Q: What chemical problem does this site on a bacterial plasmid stabilization protein pose for a nanobody?

A: The site is mostly helical, with aromatic and aliphatic side chains lying among charged ones. A binder has to cover the greasy patches while leaving the charges with partners or water. The structures and the direction of each binding change are computed, and no measurement confirms them.

Q: Here are the sequences, numbered sequentially rather than by an antibody scheme.

Target: MIIEFLDEAEQELFEAAYWYESKEAGLGIRFRNEIFHILNRIIDDPLLWRERTGGYRRVNCLIFPYFVPFFIRGNKIIIAAIAHDHRKPGYWKSRA

Starting nanobody: EVQLVESGGGLVQAGGSLRLSCVASGIDISTSWLAWYRQPPGNERDWVATINGESTSYADSVKGRFTVSRDNAKNTLYLQMNSLEPEDTATYYCWDLERIIWGQGTLVTVSS

Predicted structure:
Amino acid sequence: MIIEFLDEAEQELFEAAYWYESKEAGLGIRFRNEIFHILNRIIDDPLLWRERTGGYRRVNCLIFPYFVPFFIRGNKIIIAAIAHDHRKPGYWKSRA
Amino acid sequence: EVQLVESGGGLVQAGGSLRLSCVASGIDISTSWLAWYRQPPGNERDWVATINGESTSYADSVKGRFTVSRDNAKNTLYLQMNSLEPEDTATYYCWDLERIIWGQGTLVTVSS
């Protein structure tokens, strides 16, 4: 299967990583590494993560207040957001 | 030593064109997820464009006018800017997600 980022999710990844790096040297790298680790877990077993109302799945970050909502569409895993826990629930759903 | 160095900025009249360069050293941009951001005077940074592999994305305000590309042999990221408008006036930065770094920027001024 192939991972694809929506444009808005891509922007969220860059902006969050740079925001953390601006707060503490190395912290943005740790954030990016946790996101990439989550992506590897998703691609290894996309069906491990339960399907929620609205047809999406999600993986929570362990340390950072973020989660990764995604959809499975054919052979593609679509990353809908790099979502902060405190944003409006489901704000990314209009992107799909 | 890891560096990103932007260049190619300058003063241009509205409707003109510029090509910005971002030369990387100490990292290999062929494996990097790269972006152009800009900071207008007195404002926060805005996303401009992203490139990852063959995939590119653009902010709505620059679609059809700007093109991002890279030359892996020269380890260089480019931003071709056409039909420039005064609102494009900003310091332009390249960002690299592999190291979470940016350069010092290059100033683009678009006059009426």

Each step edits the parent, the best design so far. What does I101D in CDR3 do?

A: It is predicted to be severely damaging. The binder's Ile101 hydrogen-bonds through its backbone to the target's Tyr18. Aspartate keeps that backbone, yet no reliable pose emerges, so the hydrophobic side chain may support the loop.

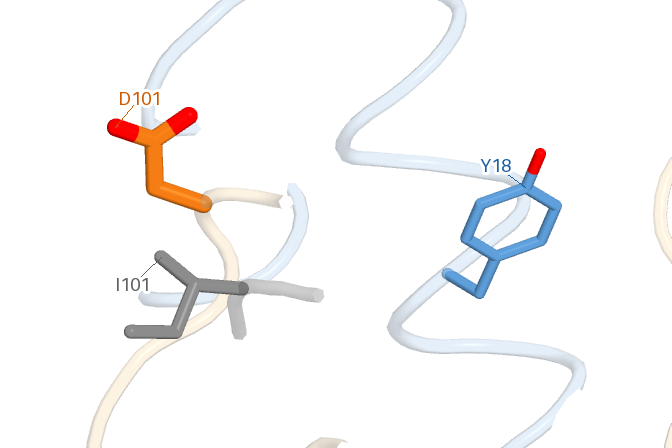
I101D is shown near Tyr18, with the old side chain gray, the new one orange and target residues blue. These views use one predicted model apiece and draw its polar contacts as dashes; a bond that most other predictions lack is treated as absent in the text.

Q: What about D96N, in the same loop?

A: The prediction is damaging. Asp96 makes a backbone hydrogen bond to the target's Tyr18, whereas asparagine holds no lasting contact. The binder's Lys63 gains a salt bridge to Asp7, but its Ile100 leaves Ala17 and Arg32. The carboxylate may help shape CDR3.

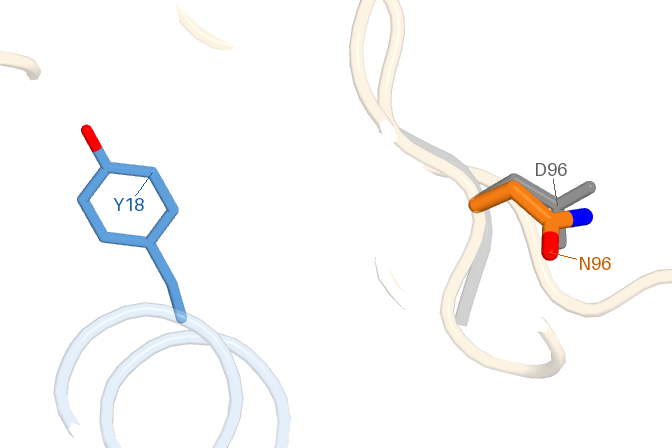
D96N is shown with the target's Tyr18.

Q: And R99K in CDR3?

A: This edit is predicted to be tolerated, with no real change, so the parent stays. Both long, positive side chains only graze the target's Ile29 and Arg32.

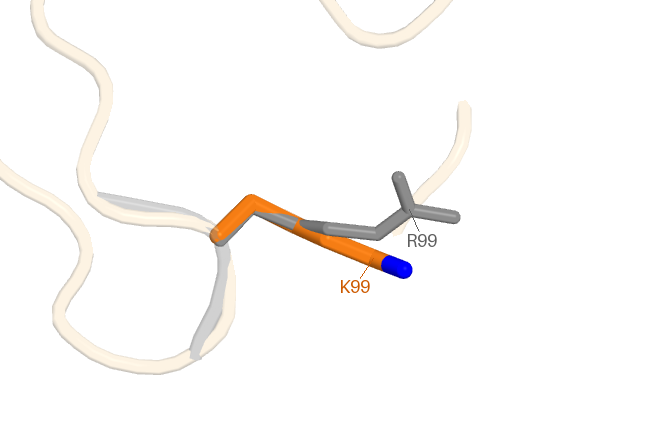
R99K is shown with no target residue near enough to draw.

Q: How does D96L fare?

A: Heavy damage is predicted. Position 96 loses its bond to Tyr18, Ile100 again leaves Ala17 and Arg32, and the binder's Tyr37 stops resting against Glu15. New contacts with the target's Asp7 apparently cannot compensate.

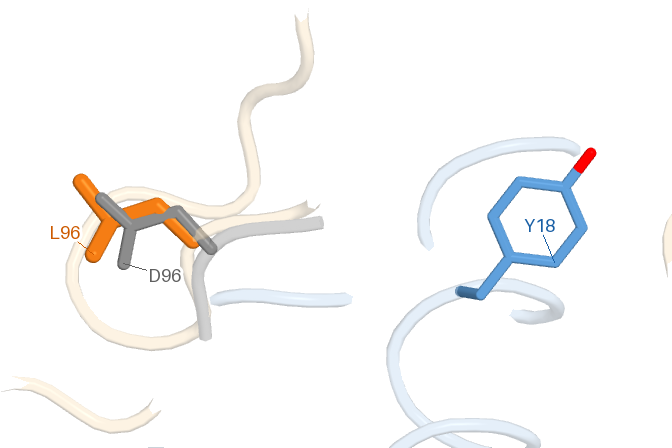
D96L appears beside the target's Tyr18.

Q: And D96Y?

A: It is predicted to be very damaging, with the same losses as leucine. Amide, aliphatic and aromatic replacements all disturb contacts made by other residues, which suggests a structural role for Asp96.

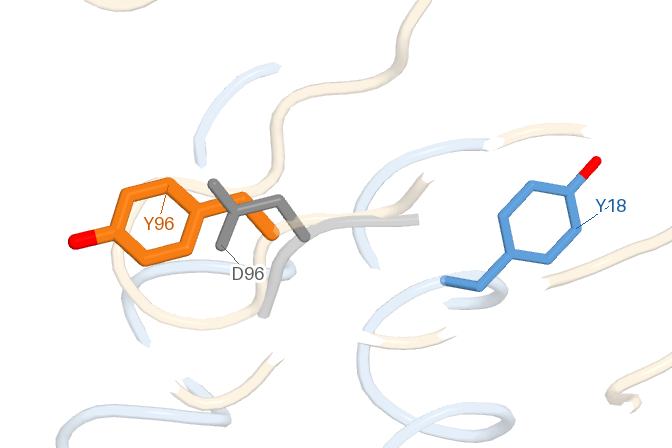
D96Y is drawn with the target's Tyr18.

Q: What happens with L97W in CDR3?

A: The predicted effect is severely damaging. Leu97 nestles against the target's Leu13, Phe14, Arg32 and Phe36, and its backbone hydrogen-bonds to Arg32. Tryptophan yields no dependable pose, probably because its ring is too large for that space.

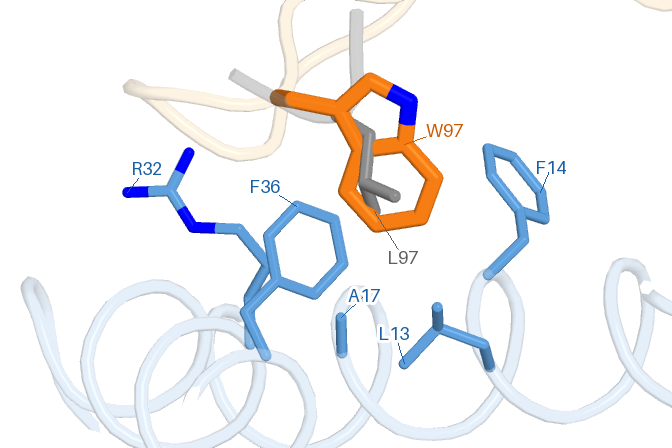
L97W is shown among the target's Leu13, Phe14, Ala17, Arg32 and Phe36.

Q: What of W95N, at the base of that loop?

A: It is predicted to be highly damaging. Trp95 lies against the target's Phe14 and Tyr18, and with asparagine the binder cannot be placed with confidence. A small polar amide is presumably a poor substitute for a broad ring between aromatics.

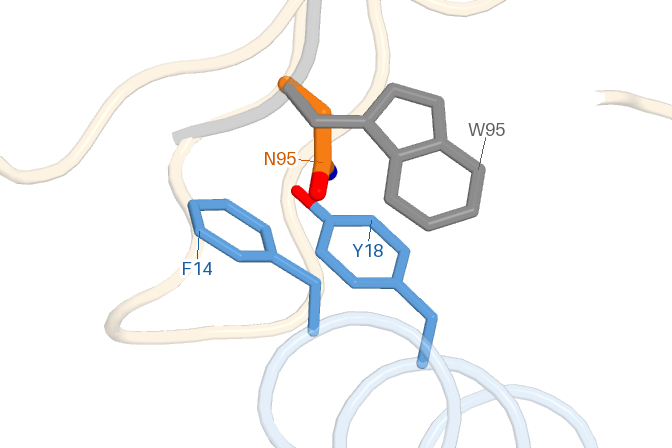
W95N, laid onto the parent's pose, is shown with the target's Phe14 and Tyr18.

Q: How about I100V in CDR3?

A: This is predicted to be advantageous and becomes the parent. Ile100 touches the target's Ala17, Tyr18, Glu21, Gly28, Ile29 and Arg32. Valine gives up Tyr18 and Arg32 in this model but keeps the rest, while the binder's Trp102 reaches Glu21. The shorter side chain may seat more easily between the helices.

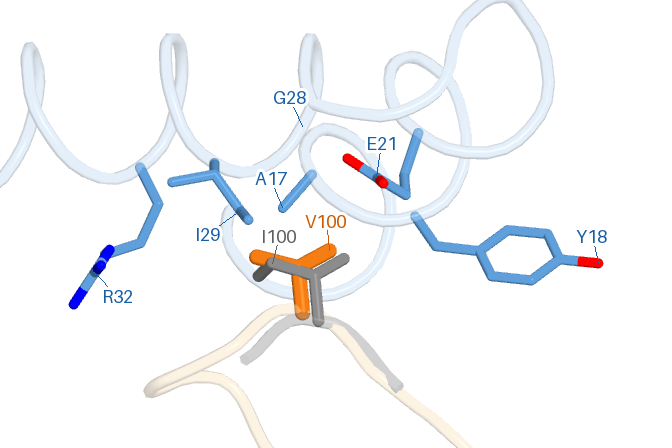
I100V is shown with the target's Ala17, Tyr18, Glu21, Gly28, Ile29 and Arg32.

Q: What does L34A in CDR1 do?

A: It is predicted to be tolerated, without a gain, and is not kept. Leucine and alanine alike only brush the target's Phe14, and the binder's Trp47 loses contact with Asp7 at little apparent cost.

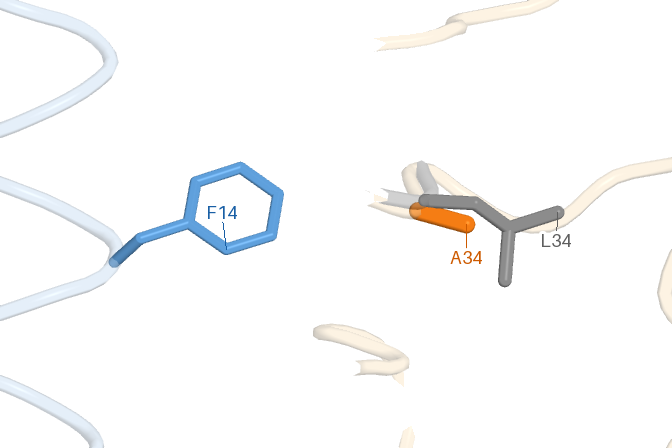
L34A appears with the target's Phe14.

Q: And L34I?

A: Here the prediction is strongly damaging. The slight contact with Phe14 persists, but the binder's Tyr37 loses its hydrogen bond to Glu15 and Val100 leaves Ala17, although Ser57 bonds to Glu10 and Trp95 reaches Ala17. Branching next to the backbone, which leucine and alanine lack, may shift neighbouring residues.

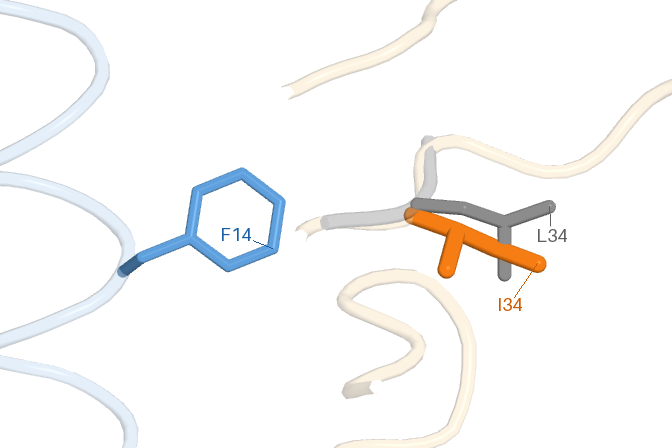
L34I is drawn beside the target's Phe14.

Q: What is the result of S57E in CDR2?

A: It is predicted to be severely damaging. Ser57 hydrogen-bonds to the target's Asp7, and glutamate leaves no trustworthy pose. Repulsion from Asp7 and nearby Glu10 is a likely cause.

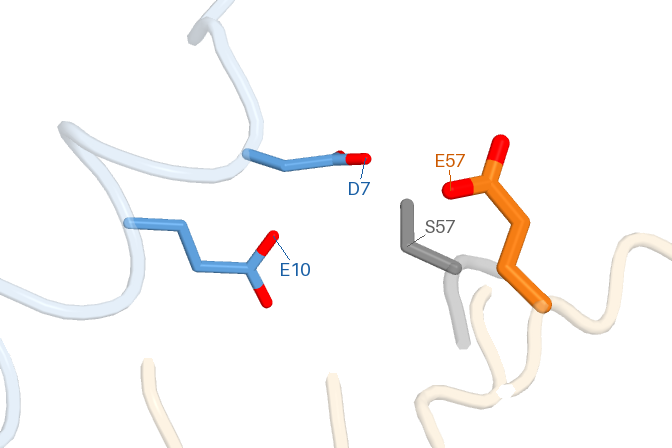
S57E is shown with the target's Asp7 and Glu10.

Q: And S57K?

A: Lysine is predicted to be advantageous, and it joins Val100 in the new parent. In place of serine's hydrogen bond, it forms salt bridges with Asp7 and Glu10, lies along Glu10 and hydrogen-bonds to the backbone of the target's Phe5. The binder's Trp95 also gains contact with Glu15. The opposite results for glutamate and lysine point to charge complementarity.

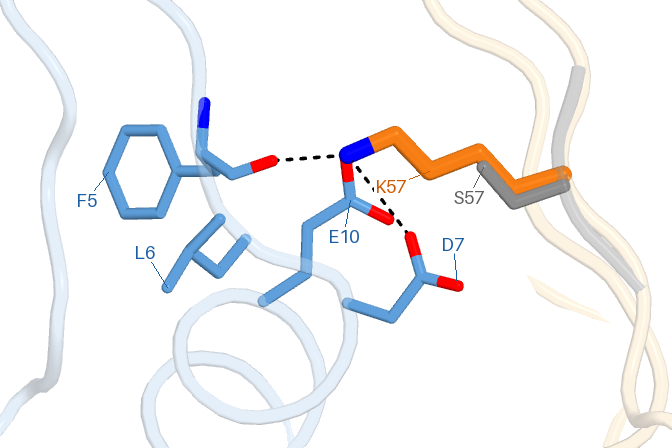
S57K is shown with the target's Phe5, Leu6, Asp7 and Glu10.

Q: How does V100L compare?

A: It is predicted to be highly damaging. In this parent Val100 reaches the target's Arg32, and leucine trades that contact for Tyr18. The backbones of the binder's Asp96 and Ile101 bond to Tyr18, but framework Arg45 loses its hydrogen bond and packing there, and Trp95 leaves Glu15. Leucine's longer reach may rearrange the surroundings of that ring.

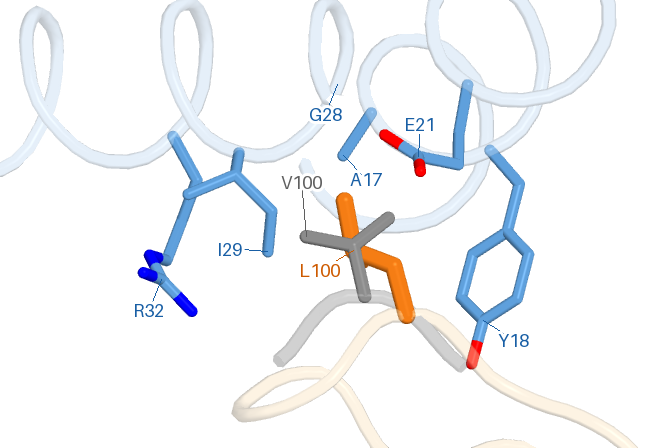
V100L appears among the target's Ala17, Tyr18, Glu21, Gly28, Ile29 and Arg32.

Q: What about E98R in CDR3?

A: Severe damage is predicted. Glu98 only skims the target's Arg32, yet arginine gives no convincing pose. Placing like charges close together could be responsible, though so slight a contact does not establish that.

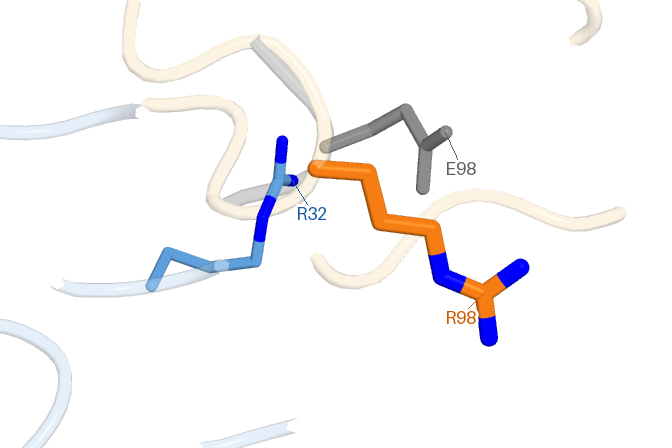
E98R is drawn with the target's Arg32.

Q: And T50R in CDR2?

A: The edit is predicted to be very damaging. Thr50 touches and hydrogen-bonds to the target's Glu10. Arginine forms a salt bridge there, bonds to Gln11 and the Asp7 backbone, and reaches Phe14. However, the binder's Lys57 loses its bonds to Glu10 and Phe5, and Tyr37 its bond to Glu15. The arginine seems to compete with the lysine, gaining contacts at its neighbours' expense.

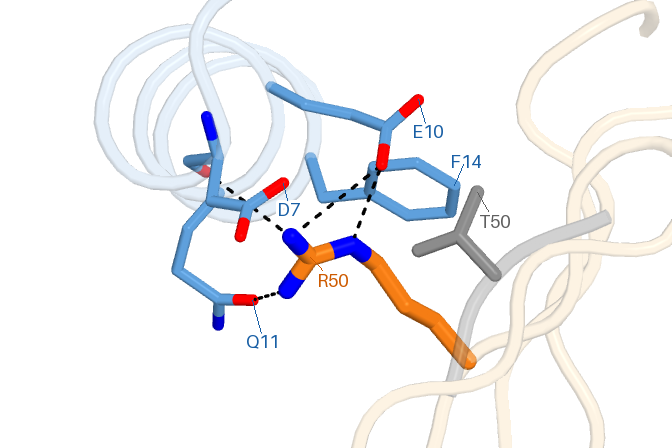
T50R is shown with the target's Asp7, Glu10, Gln11 and Phe14.

Q: What does R99T do?

A: It comes out as strongly damaging in the prediction. Either residue merely brushes the target's Ile29, so direct contact does not explain this. Lys57 gains packing on Asp7, but Tyr37 and Trp95 lose contacts with Glu15, and Val100 leaves Arg32. Since lysine is tolerated in the starting design, the loop may need length or positive charge here.

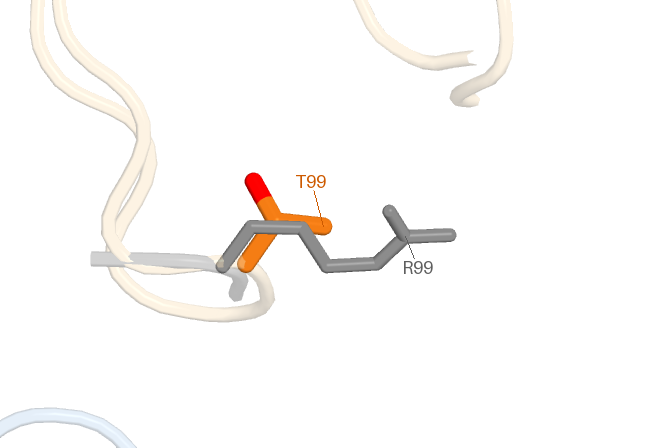
R99T is shown with no target residue within drawing range.

Q: What about the reversal V100I?

A: It is predicted to be damaging. Isoleucine keeps the target's Ala17, Glu21, Ile29 and Arg32 but loses Gly28. Valine thus wins with either serine or lysine at position 57, consistent with a tight space.

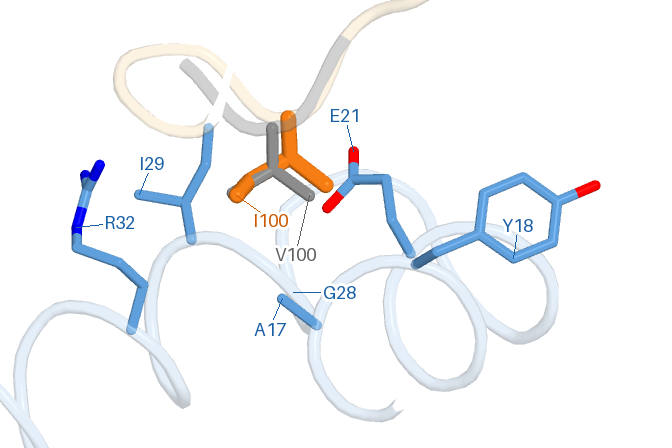
V100I is drawn with the target's Ala17, Tyr18, Glu21, Gly28, Ile29 and Arg32.

Q: And E98P?

A: Proline is predicted to be severely damaging. Glutamate's faint contact with the target's Arg32 gives way to no reliable pose at all. Proline may distort the loop, and like arginine it removes a negative charge near Arg32.

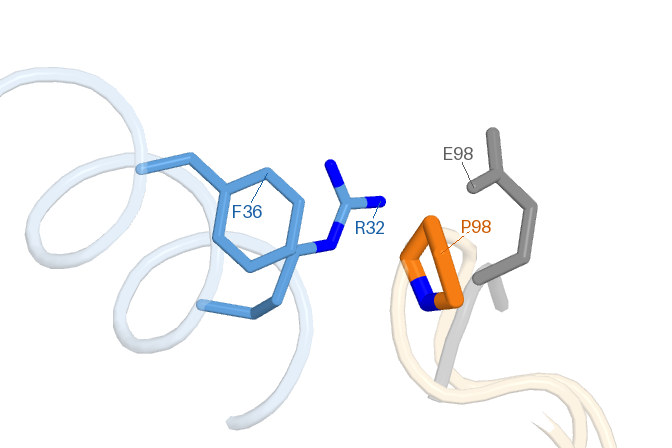
E98P appears with the target's Arg32 and Phe36.

Q: How does L97G fare?

A: Its predicted effect is highly damaging. Glycine removes the side chain that meets the target's Leu13, Phe14, Arg32 and Phe36, and the binder's placement becomes uncertain. Taken with tryptophan, this suggests a space that needs filling but has a size limit.

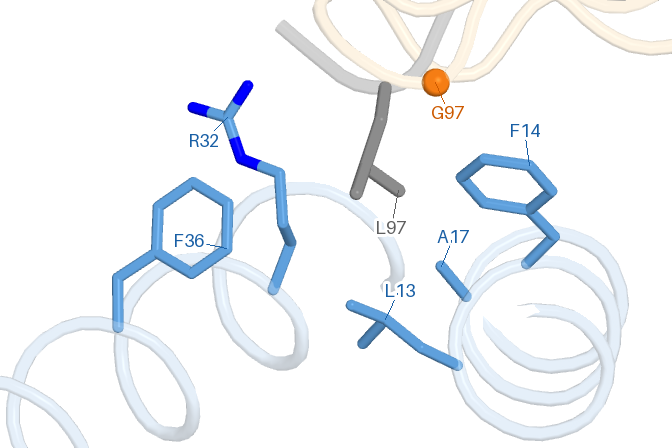
L97G is shown among the target's Leu13, Phe14, Ala17, Arg32 and Phe36.

Q: Which design is best overall?

A: The one carrying I100V and S57K. It is predicted to bind better than the start, with moderate confidence in the modelled interface.

Final nanobody: EVQLVESGGGLVQAGGSLRLSCVASGIDISTSWLAWYRQPPGNERDWVATINGESTKYADSVKGRFTVSRDNAKNTLYLQMNSLEPEDTATYYCWDLERVIWGQGTLVTVSS

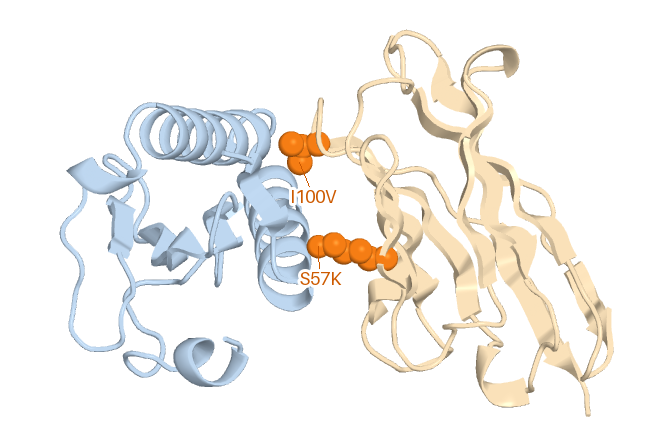
The final complex shows the target in pale blue, the binder in pale orange and the side chains that differ from the start as orange spheres.

Q: What does this target want from a binder?

A: The predictions favor hydrophobic cover of the right size. The binder's Trp95 spans the target's Phe14 and Tyr18, Leu97 fits against Leu13, Phe14 and Phe36, and compact Val100 sits by Ala17, Gly28 and Ile29. Trp33, Tyr37, Arg45, Trp47 and Trp102 add to the modelled interface, though no edit tests them.

At the target's acidic Asp7 and Glu10, the predictions favor lysine at binder position 57, with small, polar Thr50 alongside. They also favor keeping Asp96, Glu98, Ile101 and a long, positive residue at 99, despite their scant direct contact. They disfavor an acid at 57, arginine at 50, isoleucine at 34, side chains larger than valine at 100, and either extreme of size at 97.